# Design review: a nanobody against a bacterial UxaA family hydrolase

The starting design was a 113-residue nanobody that lay against a mostly helical surface near the C-terminus of its target, a bacterial UxaA family hydrolase.

Target sequence: MNDLITSKNNSLGSGYLRADGRKGIRNIVLIVYLVECARHVAQKIALQFDEQQVQMIGFSGCYPNSYAERMMHSLCTQPNVGAVLLVSLGCESFNGSSLLKHVEASNRPVKLVGIQQTGGTKMAIEEGKQFITFALAQLDQVP

Starting design: QVQLQESGGGLVQPGGSLRLSCAASGTISSRYSYGWYRQAPGKERELVASIYPGDFTNYAESVEGRFTISRDNVKNTLYLQMNSLKPEDTAMYYCRDQDSQSWGQGTQVTVSS

Here is the predicted structure of the unmutated complex.
């Protein structure tokens, strides 16, 4: 055996296990951009917070395949994800409402911020920032 | 589709107070988030205040300490209490259901001597 401690067969993910070995000790807020054009808004929101608490993922391009959609549903409901901010442009083919409902059903805070529906980039950033501030406050109170 | 109607705007002198109301056709829910926004002539609309589940609130720096967002689930109404009003608070004020993304039609607030 290369290493009696690890034995290589019980890893759930290299970063998670190497950090401290305990599941769910860190609750993160996930920012998800639903189309490439929304990435810059998601990034500007994420940069205002500690990356240990707020992480960003998303879709490249405008038309994610069904595998990418299913993967995103799974990622948003992982045990270490305590809240989700979805950032959309408003013209993408991905069904943001379906993802929103999926995360809502898991009883964690989730919000969809549409750049077009909020009236532009600046307002979307501010709505997103205020939601993340709320979400982080909620995570501090959850065991 | 939720319909929102603002009221309570008007003309007020600097230093005065106004209370804006937002009536919803559906339910103002303690489980949803709502916001007040404003738009001055020639300016972009800006978020002024938000209220979240558990009555957690957030404010823009320009109004913090002067404005208070609240809701009354019995009356199905969202409020914005605006104190110590300044001429730069002059704007059309809108309420919004941030979950359904519905906007109200707005109510004008004018702060002038």
């Amino acid at each position: 055996m290369n290493d009696l401690i690890t034995s290589k067969n019980n890893s759930l993910g290299s970063g998670y296990l190497r950090a401290d070995g305990r599941k769910g000790i860190r609750n993160i807020v996930l920012i998800v951009y639903l189309v490439e054009c929304a990435r810059h808004v998601a990034q500007k929101i994420a940069l205002q917070f500690d990356e240990q608490q707020v992480q960003m993922i998303g879709f490249s391009g405008c038309y994610p395949n069904s595998y990418a959609e299913r993967m995103m549903h799974s990622l948003c409901t992982q045990p270490n994800v305590g809240a989700v901010l979805l950032v959309s442009l408003g013209c993408e083919s991905f069904n943001g409402s379906s993802l929103l409902k999926h995360v809502e059903a898991s009883n964690r805070p989730v919000k969809l911020v549409g750049i077009q529906q909020t009236g532009g980039t600046k307002m979307a950033i501010e709505e997103g920032k205020q939601f993340i501030t709320f979400a982080l406050a909620q995570l501090d109170q959850v065991p | 589709q939720v319909q929102l109607q603002e009221s309570g705007g008007g003309l007020v002198q600097p230093g005065g107070s106004l209370r804006l109301s937002c009536a919803a056709s559906g339910t103002i829910s303690s489980r949803y988030s709502y916001g007040w926004y404003r738009q001055a002539p020639g300016k972009e609309r800006e978020l002024v205040a938000s209220i979240y589940p558990g009555d957690f609130t957030n404010y823009a720096e320009s109004v913090e300490g002067r404005f208070t967002i609240s809701r009354d689930n019995v009356k199905n109404t969202l409020y914005l209490q605006m104190n110590s009003l300044k001429p730069e608070d002059t704007a059309m004020y809108y309420c919004r259901d941030q979950d359904s993304q519905s906007w109200g039609q707005g109510t004008q607030v004018t702060v002038s001597s």

Every structure and binding effect described here was computed, not measured. Residues are numbered sequentially along each chain, without an antibody numbering scheme.

The binder's framework residues Tyr37, Arg45 and Trp103 gathered around target Met123, while its Leu47 lay across target Glu126, Glu127 and Gln130. CDR2 covered the helical surface from Gln130 to Ala137. CDR3 reached target Gln117 and Thr118 and formed a salt bridge with Glu127, and both CDR1 and CDR3 touched Lys111 on a target strand.

Each candidate was made by changing the incumbent, the best binder up to that point.

## 1. Aspartate 99 to asparagine and glutamine 101 to glutamate

This candidate changed aspartate 99 to asparagine and glutamine 101 to glutamate, both in CDR3. Relative to the incumbent, its predicted affinity was lowered.

Binder Asp99 had sat near the like charge of target Glu104, while binder Gln101 had hydrogen-bonded to the target's Leu112 backbone and rested on its Gln117. No reliable pose emerged. Any relief of repulsion may have been outweighed by losing the glutamine's hydrogen-bond donor, but the changes were not tested separately.

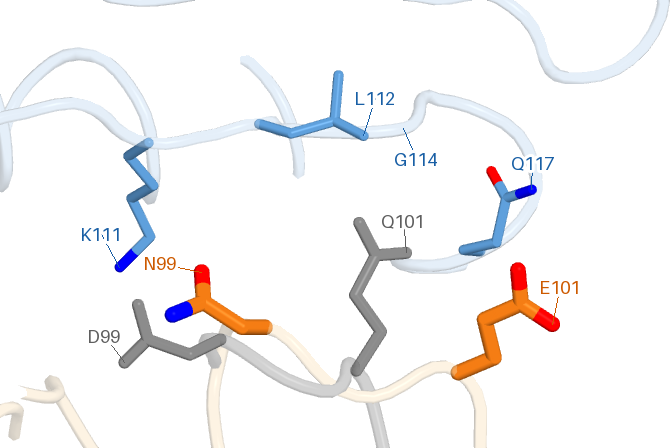
Aspartate 99 to asparagine and glutamine 101 to glutamate are overlaid on the incumbent's pose, with old side chains gray, new ones orange, and target Lys111, Leu112 and Gln117 blue. Each close-up shows one of several predicted models, with close polar atoms joined by dashes; the text follows the consensus of the predictions, so the two can differ.

## 2. Phenylalanine 56 to isoleucine

The affinity prediction for phenylalanine 56 to isoleucine, in CDR2, was a steep decline from the incumbent.

The ring had rested on target Phe134 and Ala137, and the candidate could not be placed with confidence. Isoleucine kept the hydrophobic character, which suggested that the ring's flat shape or reach mattered.

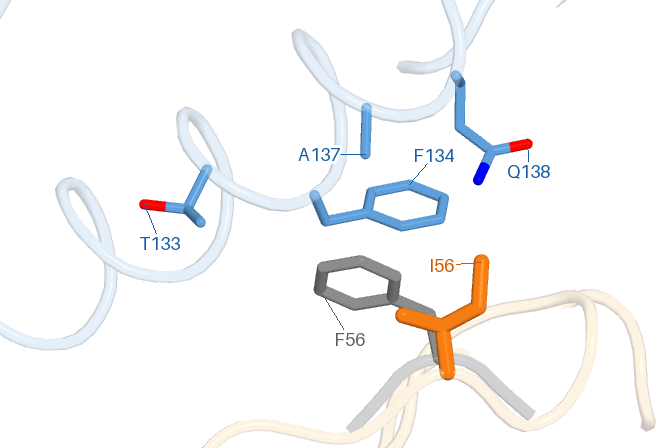
Phenylalanine 56 to isoleucine is overlaid on the incumbent's pose beside target Phe134 and Ala137.

## 3. Proline 53 to threonine and glutamine 98 to tryptophan

Proline 53 to threonine in CDR2, with glutamine 98 to tryptophan in CDR3, registered as a large regression in modelled binding.

Binder Pro53 had touched target Phe134, and binder Gln98 had lain against target Lys111 and hydrogen-bonded to it. The new pose was uncertain. A loosened CDR2 or a bulky indole in a polar site could each have been responsible.

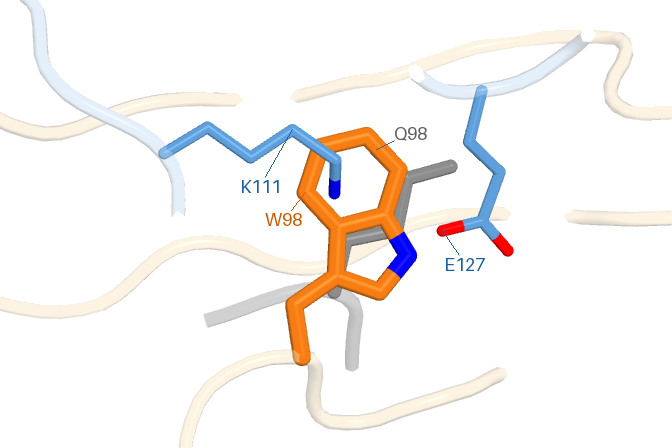
Glutamine 98 to tryptophan is shown with target Lys111 and Glu127.

## 4. Tyrosine 52 to leucine and phenylalanine 56 to leucine

Here CDR2 took two changes, tyrosine 52 to leucine and phenylalanine 56 to leucine. Expected affinity fell far below the incumbent's.

Binder Tyr52 had nestled against target Gln130, Phe131 and Phe134, with a hydrogen bond to the Phe131 backbone, and binder Phe56 had also met Phe134. No dependable pose remained. Leucines probably could not reproduce this aromatic cluster, though each change's share was unknown.

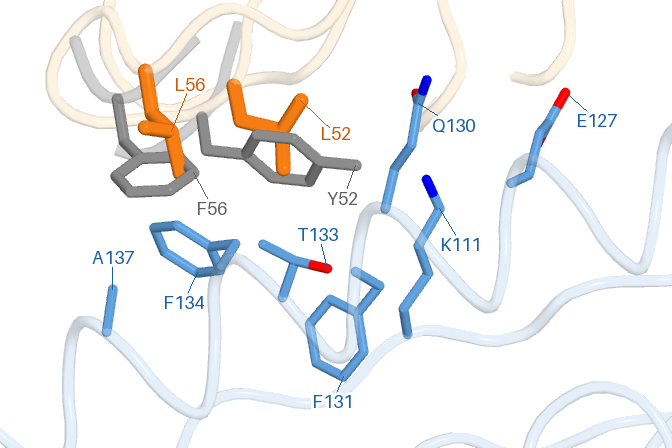
Tyrosine 52 to leucine and phenylalanine 56 to leucine are shown with target Gln130, Phe131, Phe134 and Ala137.

## 5. Serine 33 to lysine and serine 50 to phenylalanine

For serine 33 to lysine in CDR1 and serine 50 to phenylalanine in CDR2, computed affinity showed a sharp decline.

The serines had hydrogen-bonded to target Lys111 and Gln130, respectively. The candidate had no trustworthy placement. Positive charge beside Lys111 and crowding beside Gln130 were both plausible causes, and the starting design remained the incumbent.

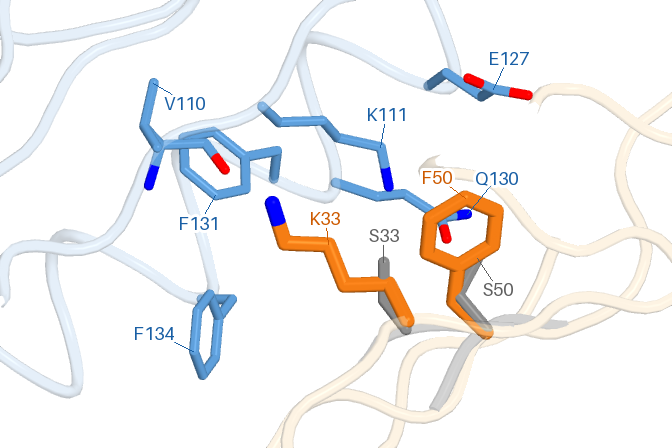
Serine 33 to lysine and serine 50 to phenylalanine are overlaid on the incumbent's pose near target Lys111 and Gln130.

## 6. Tyrosine 52 to phenylalanine

Tyrosine 52 to phenylalanine, in CDR2, registered as an improvement in predicted binding, and this candidate became the incumbent.

Removing the hydroxyl gave up the hydrogen bond to the target's Phe131 backbone, but the ring still lay against Gln130, Phe131 and Phe134. Binder Tyr37 also gained packing against target Glu127. A hydroxyl must shed water to enter an interface, and this one's hydrogen bond may not have repaid that cost.

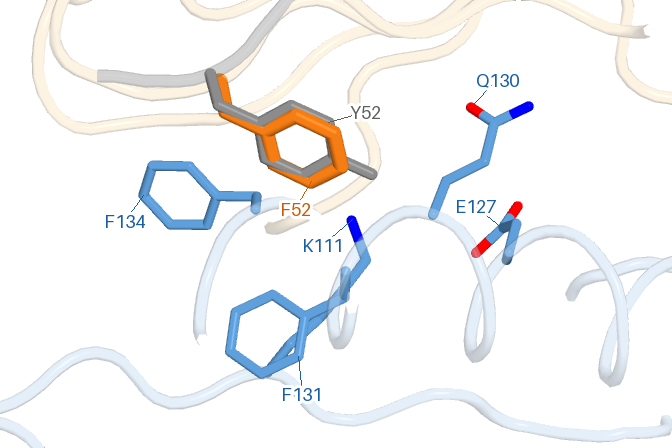
Tyrosine 52 to phenylalanine is shown with target Gln130, Phe131 and Phe134.

## 7. Arginine 96 to glutamate

This candidate changed arginine 96 to glutamate in CDR3. Relative to the new incumbent, modelled affinity was greatly lowered.

The arginine had leaned on target Thr118 and formed the salt bridge with Glu127. No convincing pose was found. Reversing the charge presumably turned an attraction into a repulsion between carboxylates.

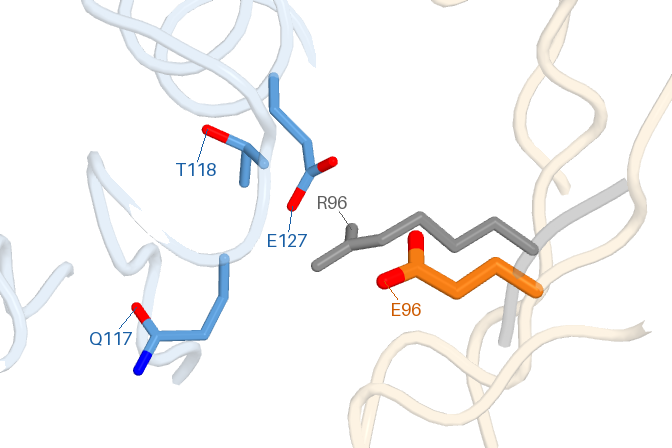
Arginine 96 to glutamate is shown with target Thr118 and Glu127.

## 8. Phenylalanine 52 to arginine

The affinity prediction for phenylalanine 52 to arginine was a large decline from the incumbent.

The CDR2 ring had fitted against target Gln130, Phe131 and Phe134, whereas the arginine's contacts could not be established. A flexible, charged side chain was probably a poor match for this largely nonpolar patch.

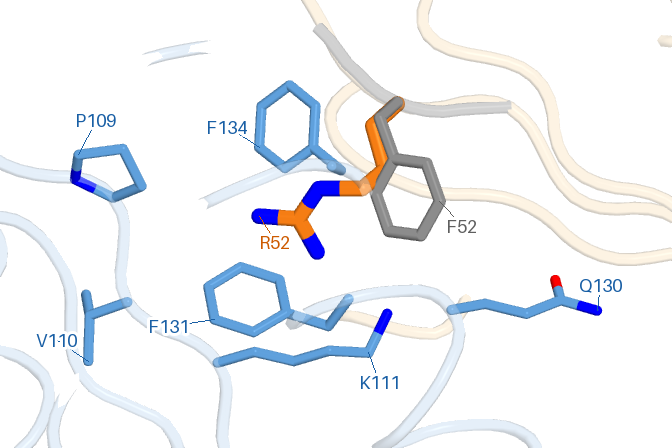
Phenylalanine 52 to arginine is overlaid on the incumbent's pose near target Lys111, Gln130, Phe131 and Phe134.

## 9. Phenylalanine 52 to threonine and glutamine 101 to valine

Phenylalanine 52 to threonine, paired with glutamine 101 to valine, amounted to a severe regression in computed binding.

In the incumbent, Phe52 had met the target's two phenylalanines at 131 and 134, and Gln101 had touched target Gln117. The candidate's placement was unreliable. Threonine was likely too short to replace the ring, although the CDR3 valine may also have contributed.

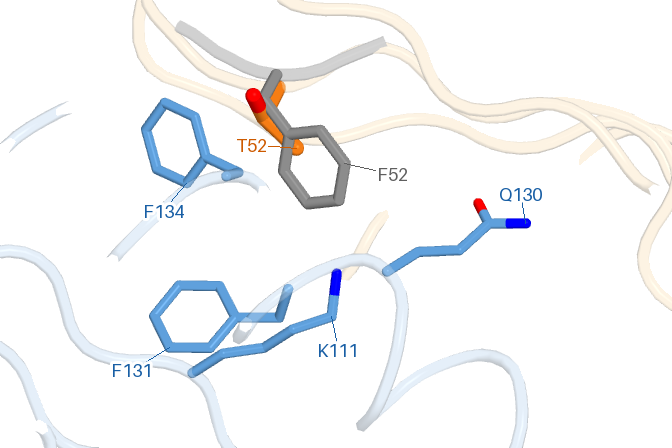
Phenylalanine 52 to threonine is overlaid on the incumbent's pose beside target Gln130, Phe131 and Phe134.

## 10. Phenylalanine 56 to tyrosine

Here the change was phenylalanine 56 to tyrosine. Predicted affinity was neither appreciably raised nor lowered, so the incumbent stayed.

Tyrosine covered target Phe134 and Ala137 just as phenylalanine had. Set beside the isoleucine result, this suggested that the position depended on its ring and was indifferent to an added hydroxyl.

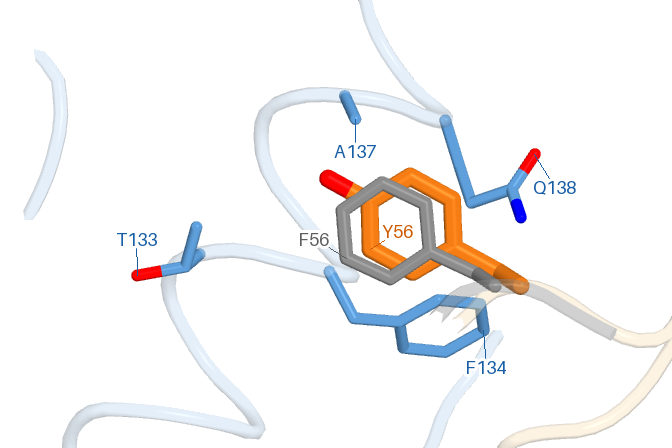
Phenylalanine 56 to tyrosine is shown with target Phe134, Ala137 and Gln138.

## 11. Serine 50 to arginine and phenylalanine 56 to tryptophan

For serine 50 to arginine with phenylalanine 56 to tryptophan, expected affinity showed a steep decline.

Binder Ser50 had hydrogen-bonded to target Gln130, and binder Phe56 had covered target Phe134 and Ala137. No credible pose resulted. Both replacements added bulk that may have held CDR2 off the helix, so tryptophan could not be judged on its own.

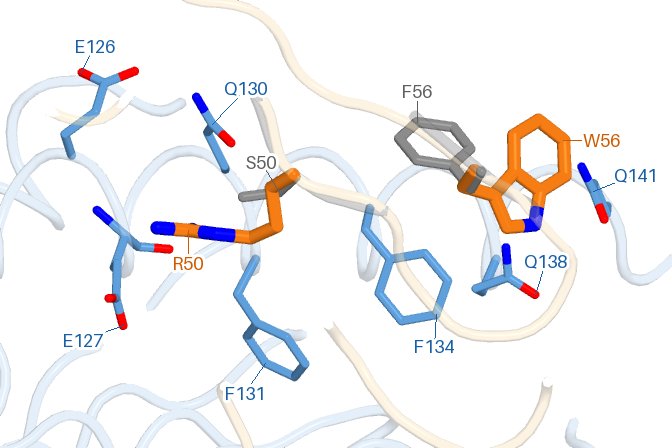
Serine 50 to arginine and phenylalanine 56 to tryptophan are overlaid on the incumbent's pose near target Glu127, Gln130 and Phe134.

## 12. Serine 33 to arginine

Serine 33 to arginine, in CDR1, registered as a large regression in predicted binding.

The incumbent's serine had only grazed target Lys111. Arginine lay along that lysine and hydrogen-bonded to the target's Val110 backbone. Binder Ser50 gained a backbone hydrogen bond with target Gln130, and binder Asn58 reached target Thr133. However, binder Gln98 lost its packing against Lys111, and binder Trp103 lost both its hydrogen bond to the target's Gln117 backbone and its contact with Thr118.

These exchanges did not clearly explain so large a drop. Like charge beside Lys111 and a disturbed fit around CDR3 may have outweighed the gains.

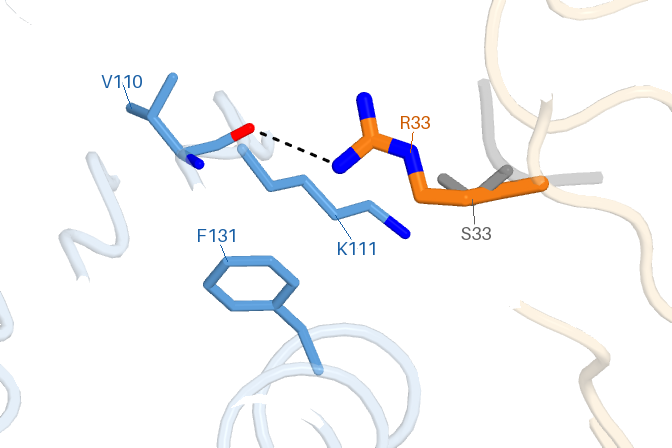
Serine 33 to arginine is shown with target Val110, Lys111 and Phe131.

## 13. Arginine 96 to glycine

This candidate changed arginine 96 to glycine. Relative to the incumbent, computed affinity was sharply lowered.

Glycine left no side chain to reach target Thr118 or Glu127, and the pose became uncertain. Since it introduced no negative charge, the arginine's own interactions appeared to matter, beyond any repulsion in candidate 7.

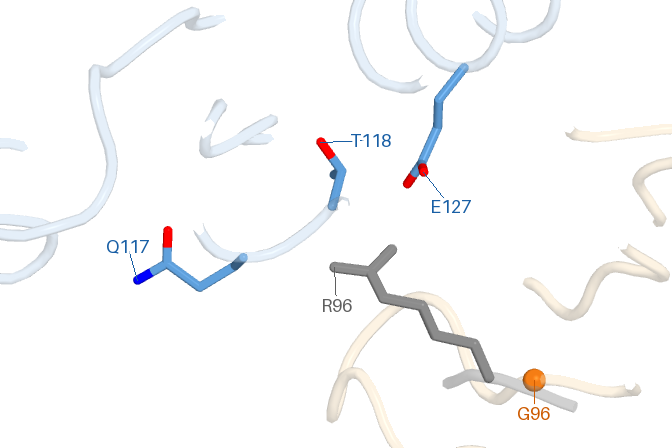
Arginine 96 to glycine is shown with target Gln117, Thr118 and Glu127.

## 14. Phenylalanine 52 to tyrosine and arginine 96 to leucine

The affinity prediction for phenylalanine 52 to tyrosine with arginine 96 to leucine was a major decline.

The first change restored the less favored ring beside target Phe131, and the second removed the charge that had paired with target Glu127. The complex could not be modelled reliably. Because the starting design had held its pose with Tyr52, the lost salt bridge was the likelier main cause.

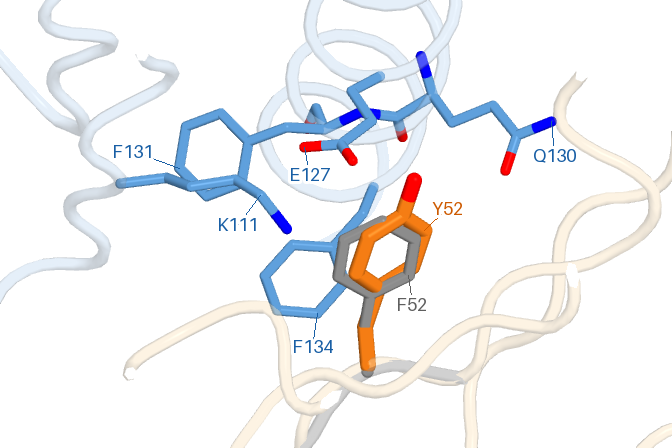
Phenylalanine 52 to tyrosine is overlaid on the incumbent's pose beside target Gln130, Phe131 and Phe134.

## 15. Serine 50 to phenylalanine and asparagine 58 to valine

Serine 50 to phenylalanine with asparagine 58 to valine, both in CDR2, amounted to a severe regression in modelled binding.

Both original residues had met target Gln130, the serine through a hydrogen bond and the asparagine through packing. No secure placement was found. Binder Phe50 had also featured in candidate 5, hinting at crowding, but neither candidate isolated it.

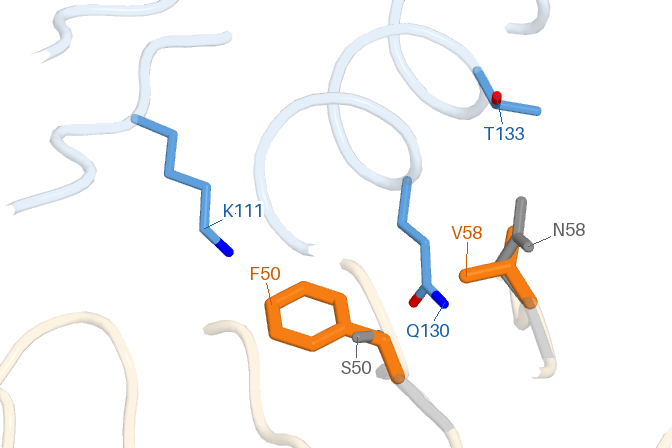
Serine 50 to phenylalanine and asparagine 58 to valine are overlaid on the incumbent's pose near target Gln130 and Thr133.

## 16. Serine 50 to glutamine

Here the sole change was serine 50 to glutamine. Expected affinity dropped far below the incumbent's.

The serine had hydrogen-bonded to target Gln130, and the glutamine's contacts remained unresolved. Glutamine can also form hydrogen bonds, so polarity alone seemed insufficient. Limited room would account for this result and for those involving phenylalanine and arginine here.

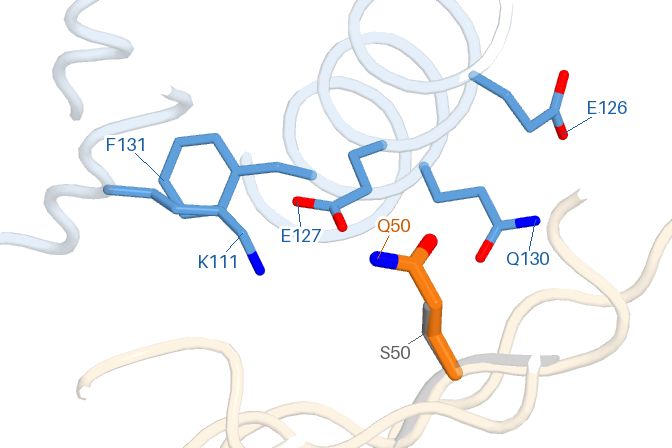
Serine 50 to glutamine is overlaid on the incumbent's pose near target Glu127, Gln130 and Phe131.

## 17. Phenylalanine 56 to tyrosine and asparagine 58 to valine

For phenylalanine 56 to tyrosine with asparagine 58 to valine, computed affinity showed an improvement over the incumbent, and both changes were kept.

Binder Tyr56 preserved the contacts with target Phe134 and Ala137. Binder Val58 still met target Gln130 and additionally reached Thr133, while binder Ser50 gained a backbone hydrogen bond with Gln130.

Since Tyr56 alone had made little difference, the gain pointed to Val58, by itself or together with the tyrosine. Its compact, branched side chain may have suited the nonpolar parts of target Gln130 and Thr133. This also made Phe50 the likelier problem in candidate 15.

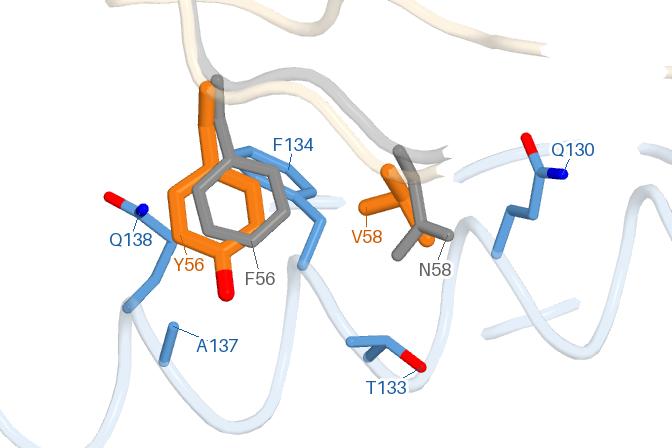
Phenylalanine 56 to tyrosine and asparagine 58 to valine are shown with target Gln130, Thr133, Phe134 and Ala137.

## The resulting design and the target's preferences

Candidate 17 was the best design overall, with a confidently modelled interface and predicted binding far better than the starting design's. It carried three CDR2 changes: tyrosine 52 to phenylalanine, phenylalanine 56 to tyrosine and asparagine 58 to valine.

Final design: QVQLQESGGGLVQPGGSLRLSCAASGTISSRYSYGWYRQAPGKERELVASIFPGDYTVYAESVEGRFTISRDNVKNTLYLQMNSLKPEDTAMYYCRDQDSQSWGQGTQVTVSS

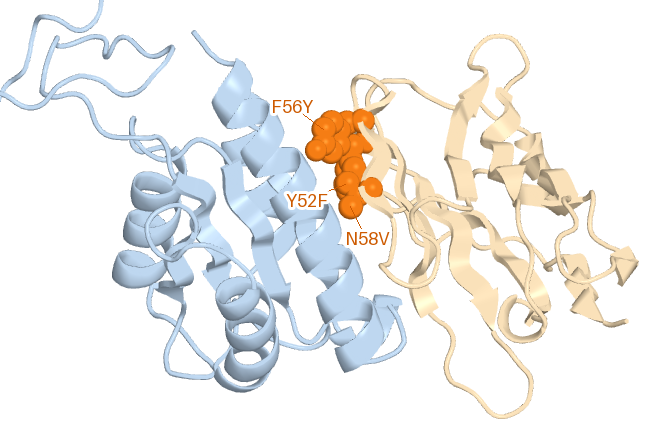
The final complex is shown with the target pale blue, the binder pale orange and the side chains that differ from the start as orange spheres.

The predictions favored a binder that placed aromatic rings around target Phe131 and Phe134, with phenylalanine at 52 and either phenylalanine or tyrosine at 56. Beside target Gln130 they favored a small serine at binder position 50 and a compact valine at 58, and opposite target Glu127 they favored arginine at 96.

Binder Pro53, Gln98 and Gln101 kept their contacts with target Phe134, Lys111 and Gln117, respectively, but were changed only in pairs, so their individual importance stayed uncertain. Framework Tyr37, Arg45 and Leu47 covered the target from Met123 to Gln130 and were never varied.

The predictions argued against nonaromatic residues at binder positions 52 and 56, larger side chains at 50, long positive ones at 33, and removal of Arg96. Overall, they favored keeping the salt bridge and the aromatic cluster while making modest adjustments to CDR2's fit along the helix.